Student: What is the target, and where does the binder sit on it?

Tutor: It is an SMI1/KNR4 family protein from Bacillaceae. The site combines a helical face with neighbouring strands and loops, and the binder is a nanobody.

Student: Here is the target sequence: MIHNGQRDEYIAVIENYTLLSLEEILYTWQTLKELLDGGEFEDFSEIEPIGPVKKEFWWNPRWISIATNGGGDDICIDLDPDEGGKIGKIITFWHDWEQREVIADSLEEWITATISHTDH

And here is the starting nanobody: QVQLVESGGGSVQAGGSLRLSCAASGNTFDISAMGWFRQGPGKEREGVASIRTGNGGTYYTDSVKGRFTISQDNAKNTIYLQMNSLKPEDTAMYFCAGALYSRRLTVPPDKYHYWGRGTQVTVSS

A model of the two together, with the target as the first chain:
């Protein structure tokens, strides 16, 4: 199933996500780190980046989940971009799909775009 | 850090219906799939039905297709199992389980990270 292909891609991503509290951000990071350390991501293919996202990680410990759809799909701050990428840019993380897409160059840009769109 | 609590088990005659509920509490936002498993006397625990919490995709084992329906209420972090046309072979302890960031809906029990205590379903002939 393609997560964003059936609707305005940007709207669907925004409308389905809830921001995480600081405690939830830390909890999510710890959860993903434990899964990584336990080998839970060993059987996946290389990711398919759209933008300067390092492709050798299914989940990179320097990606900080800040929003979630409540089903394991997150919006992350990327603190380890590939060449030419901005540190702190915003990317998608799908628990079951290899695409990783840059959707904003900063948290501020992403929040501003989200507010403007929902004001209709 | 996640607790799963099943309810709705009980005794019913063959052909009857039961609805199981599983309420999840705690840090549930990283659960990508939830499912129902069952274990009959002297048998291994087997998957019954599962649901992808993000988009609602479902899976059913062959023996329950057309009779059981899994569903969810995301606002309450609750999943349900509607069991219709129950048969004596459906008698088992039914367990709710949750999987963190799982890529596949049809994963074996050892890939589920959280488990409830179970609820007994007994179907008499």
């Amino acid at each position: 199933m393609i997560h964003n292909g059936q609707r305005d891609e940007y709207i669907a991503v925004i409308e389905n996500y809830t921001l995480l509290s600081l405690e939830e951000i830390l909890y999510t990071w710890q959860t993903l780190k434990e899964l990584l350390d336990g080998g839970e991501f060993e059987d996946f293919s290389e990711i398919e980046p759209i933008g300067p996202v390092k492709k050798e990680f299914w989940w990179n410990p320097r990606w900080i989940s800040i929003a979630t759809n409540g089903g394991g799909d997150d919006i992350c701050i990327d603190l380890d971009p590939d060449e030419g990428g901005k540190i702190g840019k915003i990317i998608t993380f799908w628990h079951d799909w290899e695409q990783r897409e840059v959707i904003a160059d900063s948290l501020e840009e992403w929040i501003t775009a989200t507010i403007s769109h929902t004001d209709h | 850090q996640v607790q799963l609590v099943e309810s709705g088990g009980g005794s019913v005659q063959a052909g009857g219906s039961l609805r199981l509920s599983c309420a999840a509490s705690g840090n549930t936002f990283d659960i990508s799939a939830m499912g129902w498993f069952r274990q009959g006397p002297g048998k291994e625990r087997e998957g019954v039905a599962s649901i992808r919490t993000g988009n609602g995709g479902t899976y059913y084992t062959d023996s329950v297709k057309g009779r059981f329906t899994i569903s969810q209420d995301n606002a309450k972090n609750t999943i349900y199992l509607q069991m219709n046309s129950l048969k004596p072979e459906d008698t088992a302890m039914y367990f709710c389980a949750g999987a963190l960031y799982s890529r596949r809906l049809t994963v074996p029990p050892d890939k589920y990270h959280y488990w409830g205590r179970g609820t007994q379903v007994t179907v008499s002939s």

Tutor: Numbering runs sequentially along each chain, with no antibody scheme. All structures and binding effects here are computed, not measured, and reflect how a model judges the interface. Each design makes one change to the nanobody and is compared with the working design, the best so far.

Student: What is the expected outcome of Phe29→Ile, in CDR1?

Tutor: Binding is predicted to improve, so Ile29 enters the working design. Phe29 lies against the target's Leu20, Glu24, Tyr27 and Thr68, while isoleucine keeps only Glu24 and Tyr27. However, the binder's Asp30 gains packing and a hydrogen bond with target Thr31, and no longer sits near the like charge of target Asp74. The smaller hydrophobic side chain may let the loop settle better.

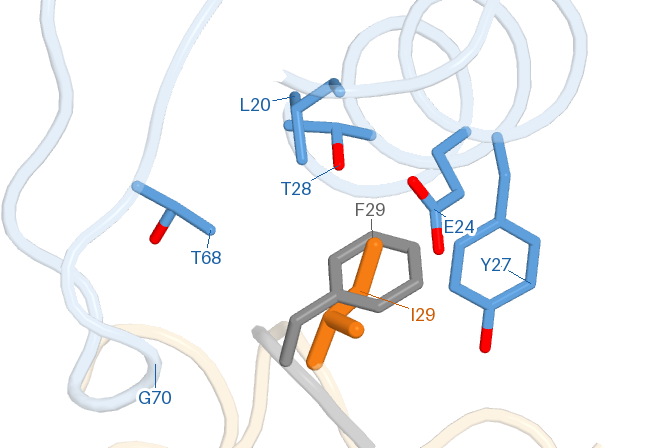
Phe29→Ile near target Leu20, Glu24, Tyr27 and Thr68, with the old side chain gray, the new one orange and target residues blue. In every panel, a dashed line is a polar contact in that particular model; only those that persist from model to model count as bonds in the text.

Student: Does Ser32→Leu, also in CDR1, improve recognition of the target?

Tutor: No, predicted recognition worsens sharply. Ser32 rests against the target's His95, and with leucine the model cannot place the nanobody reliably. The space may be too tight for a larger side chain.

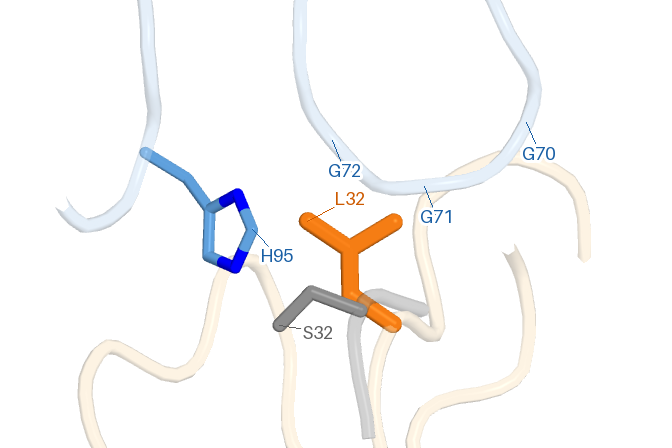
Ser32→Leu beside target Gly70, Gly71, Gly72 and His95.

Student: Is Leu100→Tyr, in CDR3, enhancing, neutral or detrimental for affinity?

Tutor: Strongly detrimental, in the prediction. Leu100 packs against Thr31 on the target's helix, whereas tyrosine yields no dependable pose. Its long, rigid ring perhaps fits poorly there.

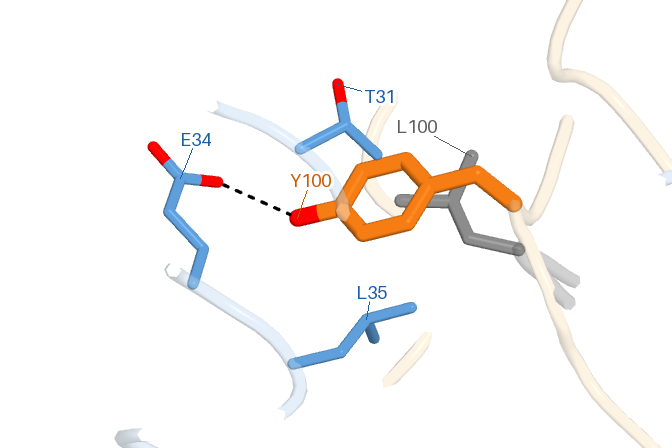
Leu100→Tyr near target Thr31, Glu34 and Leu35.

Student: Would the Asn27→Phe design, changed in CDR1, bind better or worse?

Tutor: Neither; it is expected to bind about the same, so Asn27 stays. Asparagine touches the target's Tyr27, with a backbone hydrogen bond to it. Phenylalanine keeps the packing and reaches target Glu23, but that bond goes, as does the contact between binder Ile29 and target Tyr27. The gains and losses seem to cancel.

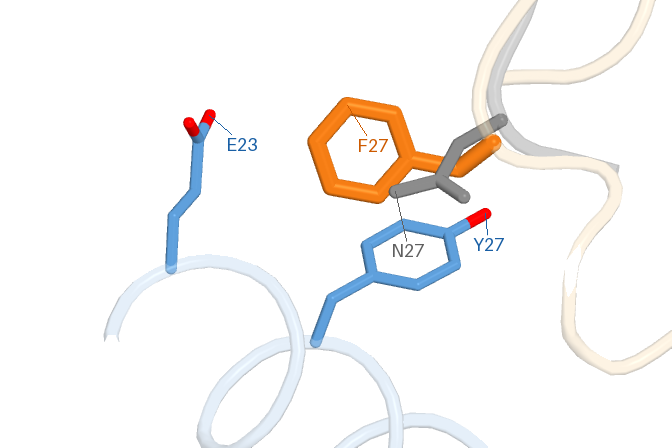
Asn27→Phe beside target Glu23 and Tyr27.

Student: Does His113→Asn, in CDR3, gain or lose affinity?

Tutor: It loses a great deal of predicted affinity. His113 leans on the target's Leu35, and with asparagine no convincing complex emerges. A small polar amide may cover that leucine less well than a ring does.

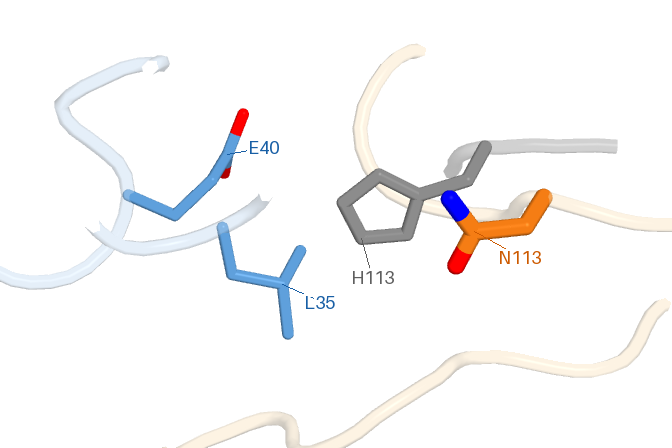
His113→Asn near target Leu35 and Glu40.

Student: What should we expect from Tyr114→Asn, next along CDR3?

Tutor: Binding is expected to diminish. Tyr114 only grazes the target's Tyr27, and asparagine makes no lasting contact with the target. So faint a contact hardly explains the drop; the tyrosine might also support its own loop.

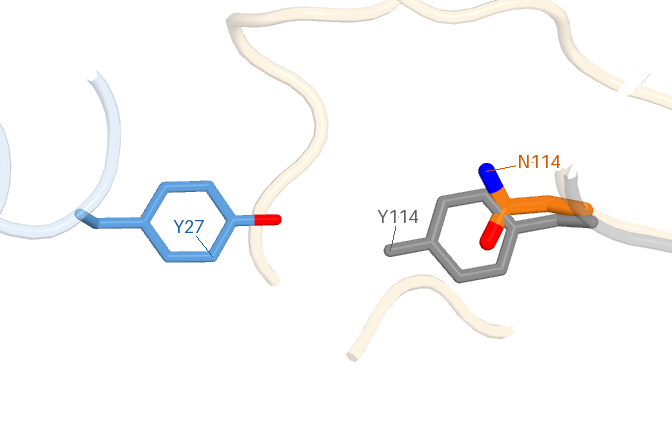
Tyr114→Asn near target Tyr27.

Student: Is recognition better with Ser32→Arg?

Tutor: No, it is computed to be far worse. Serine's fit against target His95 gives way to an uncertain pose. The target has acidic residues nearby, but arginine may simply be too big to take advantage of them.

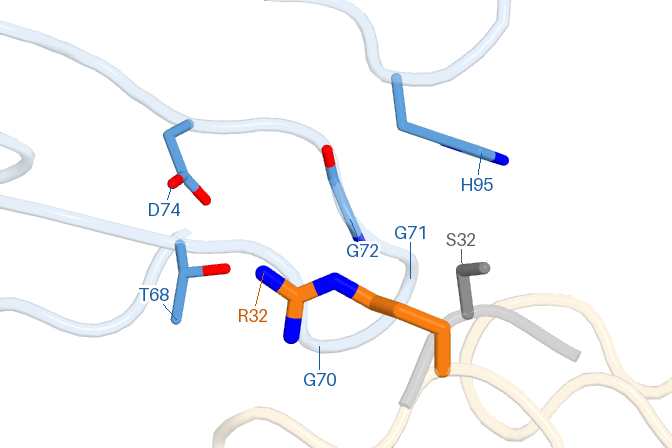
Ser32→Arg among target Gly70, Gly71, Gly72, Asp74 and His95.

Student: How would you classify Tyr101→His, in CDR3?

Tutor: As highly detrimental to modelled affinity. Tyr101 nestles among the target's Thr31, Leu32, Leu35, Gly72, Asp74, Phe93 and His95, and hydrogen-bonds to Asp74. With histidine, the nanobody has no clear placement. The shorter, more polar ring probably cannot both fill this partly hydrophobic pocket and reach the aspartate.

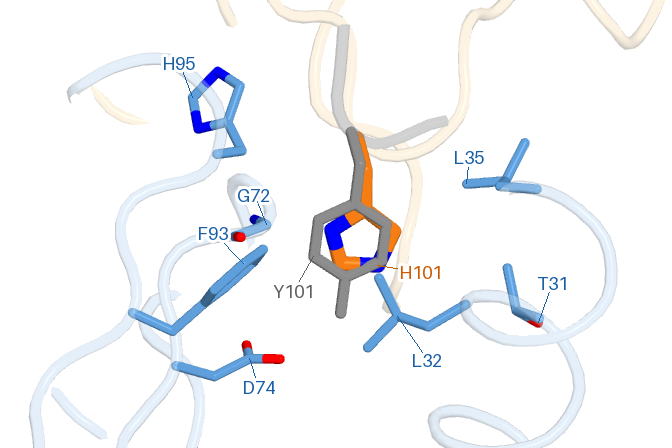
Tyr101→His among target Leu32, Leu35, Asp74, Phe93 and His95.

Student: Would Ser32→His bind better or worse than the working design?

Tutor: Much worse, by prediction. Where serine touches target His95, histidine leaves the binding arrangement unresolved. Hydrophobic, charged and now polar aromatic replacements fare alike, which points to size as the problem.

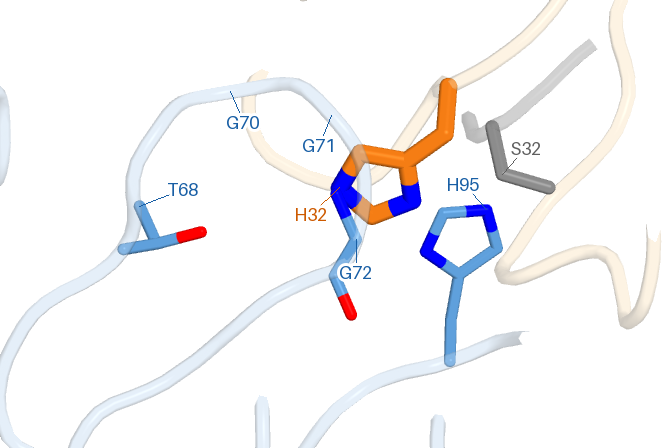
Ser32→His near target Gly70, Gly71, Gly72 and His95.

Student: Is affinity gained or lost with Ile29→Tyr?

Tutor: Predicted affinity is lost. Tyrosine adds target Leu20 and Thr68 to isoleucine's contacts with Glu24 and Tyr27, and the binder's Gln1 gains a backbone hydrogen bond to target Tyr27. Yet binder Asp30 loses its packing and hydrogen bond with target Thr31. As with phenylalanine, the ring seems to reach farther at its neighbour's expense.

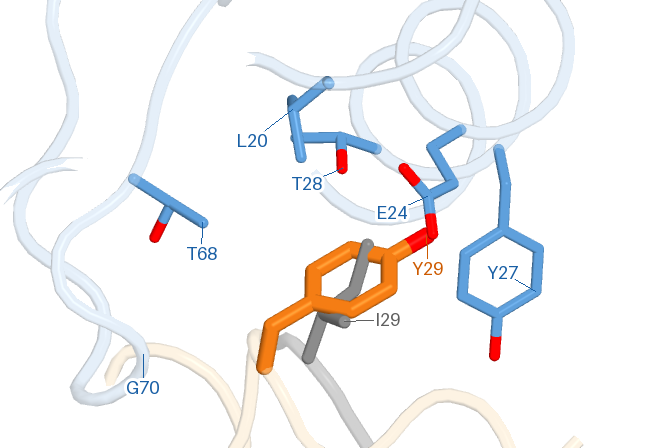
Ile29→Tyr near target Leu20, Glu24, Tyr27 and Thr68.

Student: What is the likely outcome of His113→Ile?

Tutor: Much weaker binding is predicted. Histidine's contact with target Leu35 is replaced by a pose too uncertain to interpret. Isoleucine could suit a leucine partner in principle, so hydrophobicity alone appears insufficient, and the ring's shape may matter.

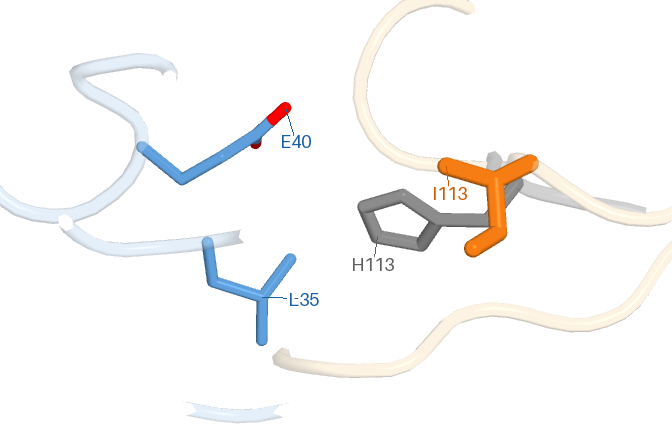
His113→Ile, laid onto the earlier design's pose, near target Leu35 and Glu40.

Student: Does Asp30→Asn, in CDR1, improve recognition?

Tutor: Yes, predicted recognition improves, and Asn30 joins Ile29 in the working design. Both side chains pack against the target's Tyr27, Thr28 and Thr31 and hydrogen-bond to the threonines, so the contacts do not explain the gain. Plausibly, a neutral amide is easier to bury than a carboxylate, especially against an acidic target.

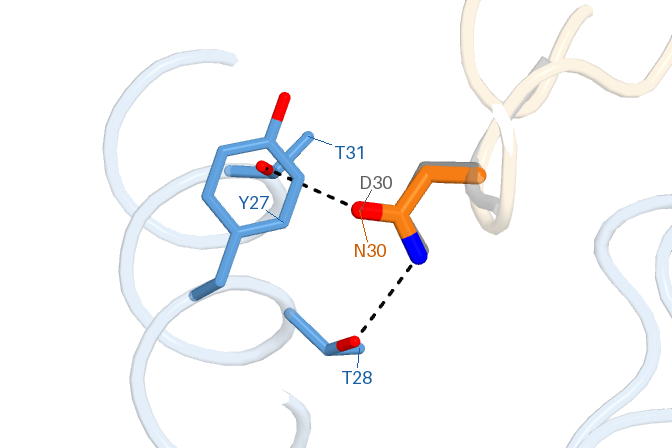
Asp30→Asn against target Tyr27, Thr28 and Thr31.

Student: Enhancing, neutral or detrimental: where does Leu100→Gly fall?

Tutor: It is predicted to be severely detrimental. Leu100 now touches the target's Thr31 and Leu35, and glycine gives no trustworthy pose. It removes the side chain and may loosen the loop. Together with the tyrosine result, this suggests the position wants a medium-sized hydrophobic residue.

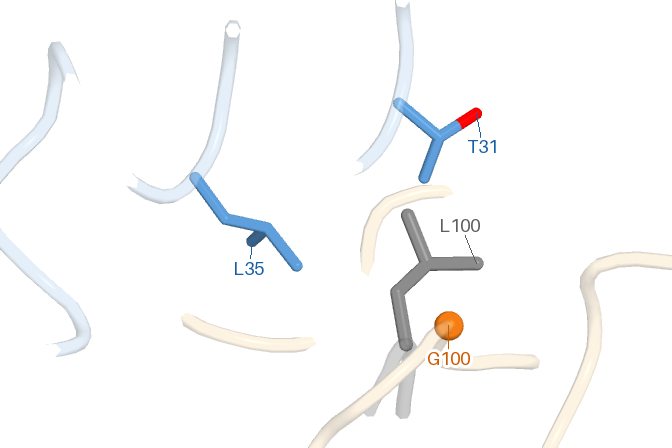
Leu100→Gly beside target Thr31 and Leu35.

Student: Would Ile29→Asn make a better or a worse binder?

Tutor: A far worse one, according to the model. Asparagine leaves the target's Glu24 and Tyr27 and touches only Thr68. Binder Asn30 loses its packing on target Thr28 and Thr31, and its hydrogen bond to Thr31. Elsewhere, binder Arg103 picks up target Asp96 and binder Tyr114 hydrogen-bonds to target Tyr27, without making up the loss. Isoleucine's nonpolar surface seems to hold CDR1 against the helix.

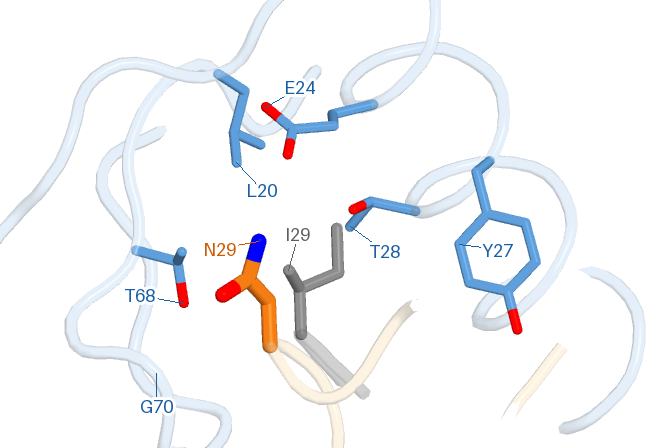
Ile29→Asn near target Glu24, Tyr27, Thr28 and Thr68.

Student: Does the Tyr101→Ser design gain or lose affinity?

Tutor: It is expected to lose heavily. Tyrosine's extensive packing and its hydrogen bond to target Asp74 vanish, and serine merely brushes the target's Leu35, Phe41 and His95. Hydrogen bonds also break from binder Asn30 to target Thr31, and from binder Arg103 to the backbone of target Asp43. The tyrosine appears to anchor the wider interface, which a hydroxyl without the ring cannot do.

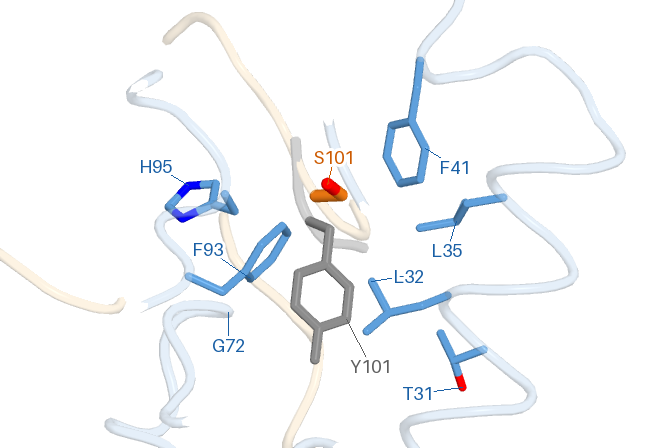
Tyr101→Ser among target Leu32, Leu35, Phe41, Phe93 and His95.

Student: What is expected of Ser32→Arg, now that Asn30 is present?

Tutor: Again, much weaker binding is predicted. Serine still sits against target His95, and arginine still leaves the complex without a credible pose. Removing a nearby charge does not appear to ease the crowding.

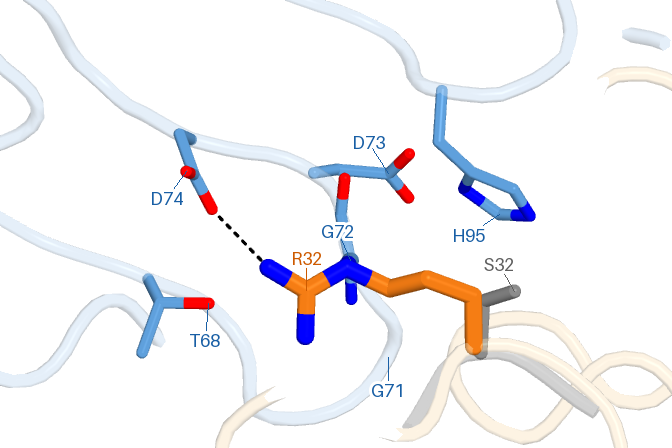
Ser32→Arg near target Gly71, Gly72, Asp73, Asp74 and His95.

Student: And does Ile29→Tyr improve recognition alongside Asn30?

Tutor: No, modelled recognition worsens. Tyrosine again extends beyond the target's Glu24 and Tyr27 to Leu20 and Thr68, while binder Asn30 loses its hydrogen bonds to target Thr28 and Thr31 and its packing on Thr28. The ring seems to disturb position 30 whether it holds an acid or an amide.

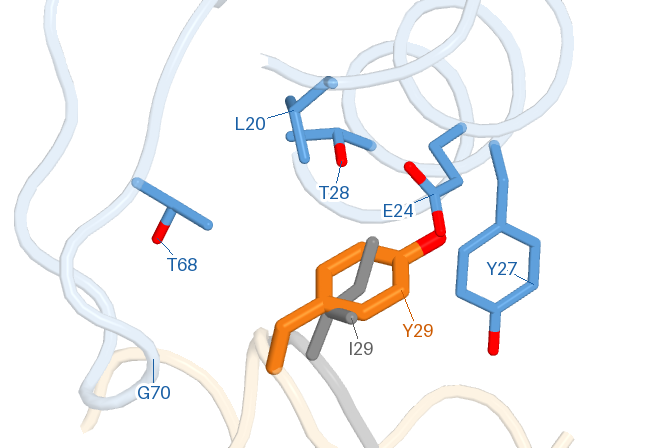
Ile29→Tyr beside target Leu20, Glu24, Tyr27, Thr28 and Thr68.

Student: How would you classify Arg52→Tyr, in CDR2?

Tutor: As enhancing, in the prediction, so Tyr52 is kept. Arginine hydrogen-bonds to the target's His95 and forms a salt bridge with Asp96, which it also packs against. Tyrosine gives up those polar bonds and lies against both residues. Exposed salt bridges often contribute little because water competes for them, and a rigid ring may cover this loop more effectively.

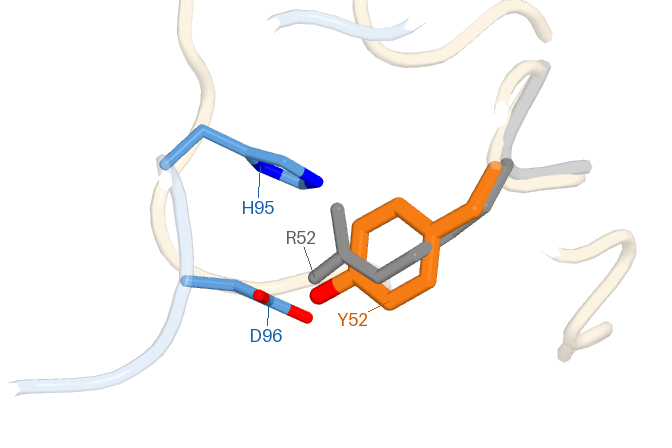
Arg52→Tyr beside target His95 and Asp96.

Student: Which design is best overall?

Tutor: The one carrying Phe29→Ile, Asp30→Asn and Arg52→Tyr. Its interface is modelled with confidence, and it is predicted to bind far better than the starting nanobody.

Its sequence is: QVQLVESGGGSVQAGGSLRLSCAASGNTINISAMGWFRQGPGKEREGVASIYTGNGGTYYTDSVKGRFTISQDNAKNTIYLQMNSLKPEDTAMYFCAGALYSRRLTVPPDKYHYWGRGTQVTVSS

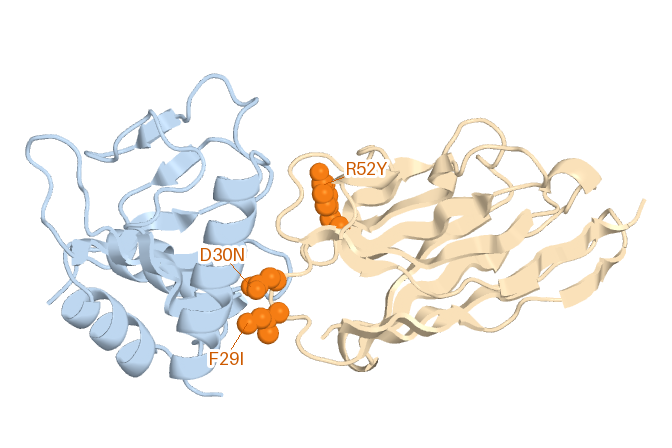
The whole final complex, with the target pale blue, the binder pale orange and the side chains that differ from the start as orange spheres.

Student: So what does this target want from a binder?

Tutor: The predictions favor an interface built around the binder's Tyr101, which fills the pocket by target Leu32, Leu35 and Phe93 and hydrogen-bonds to Asp74. Beside it, they favor the binder's Leu100 against target Thr31 and Leu35, and its His113 on that same Leu35.

In CDR1, they favor a compact hydrophobic residue at 29 against target Glu24 and Tyr27, a neutral amide at 30 for target Thr28 and Thr31, and a small serine at 32 by target His95. In CDR2, they prefer tyrosine to arginine at 52, over target His95 and Asp96. Binder position 27 accepts asparagine or phenylalanine, while Tyr114 seems worth keeping despite its slight contact.

They argue against bulk at 32, an aromatic ring or asparagine at 29, a negative charge at 30, and any of the replacements tried at 100, 101 and 113. Extra contacts for one side chain appear to be a poor trade when they cost its neighbour a hold on the target.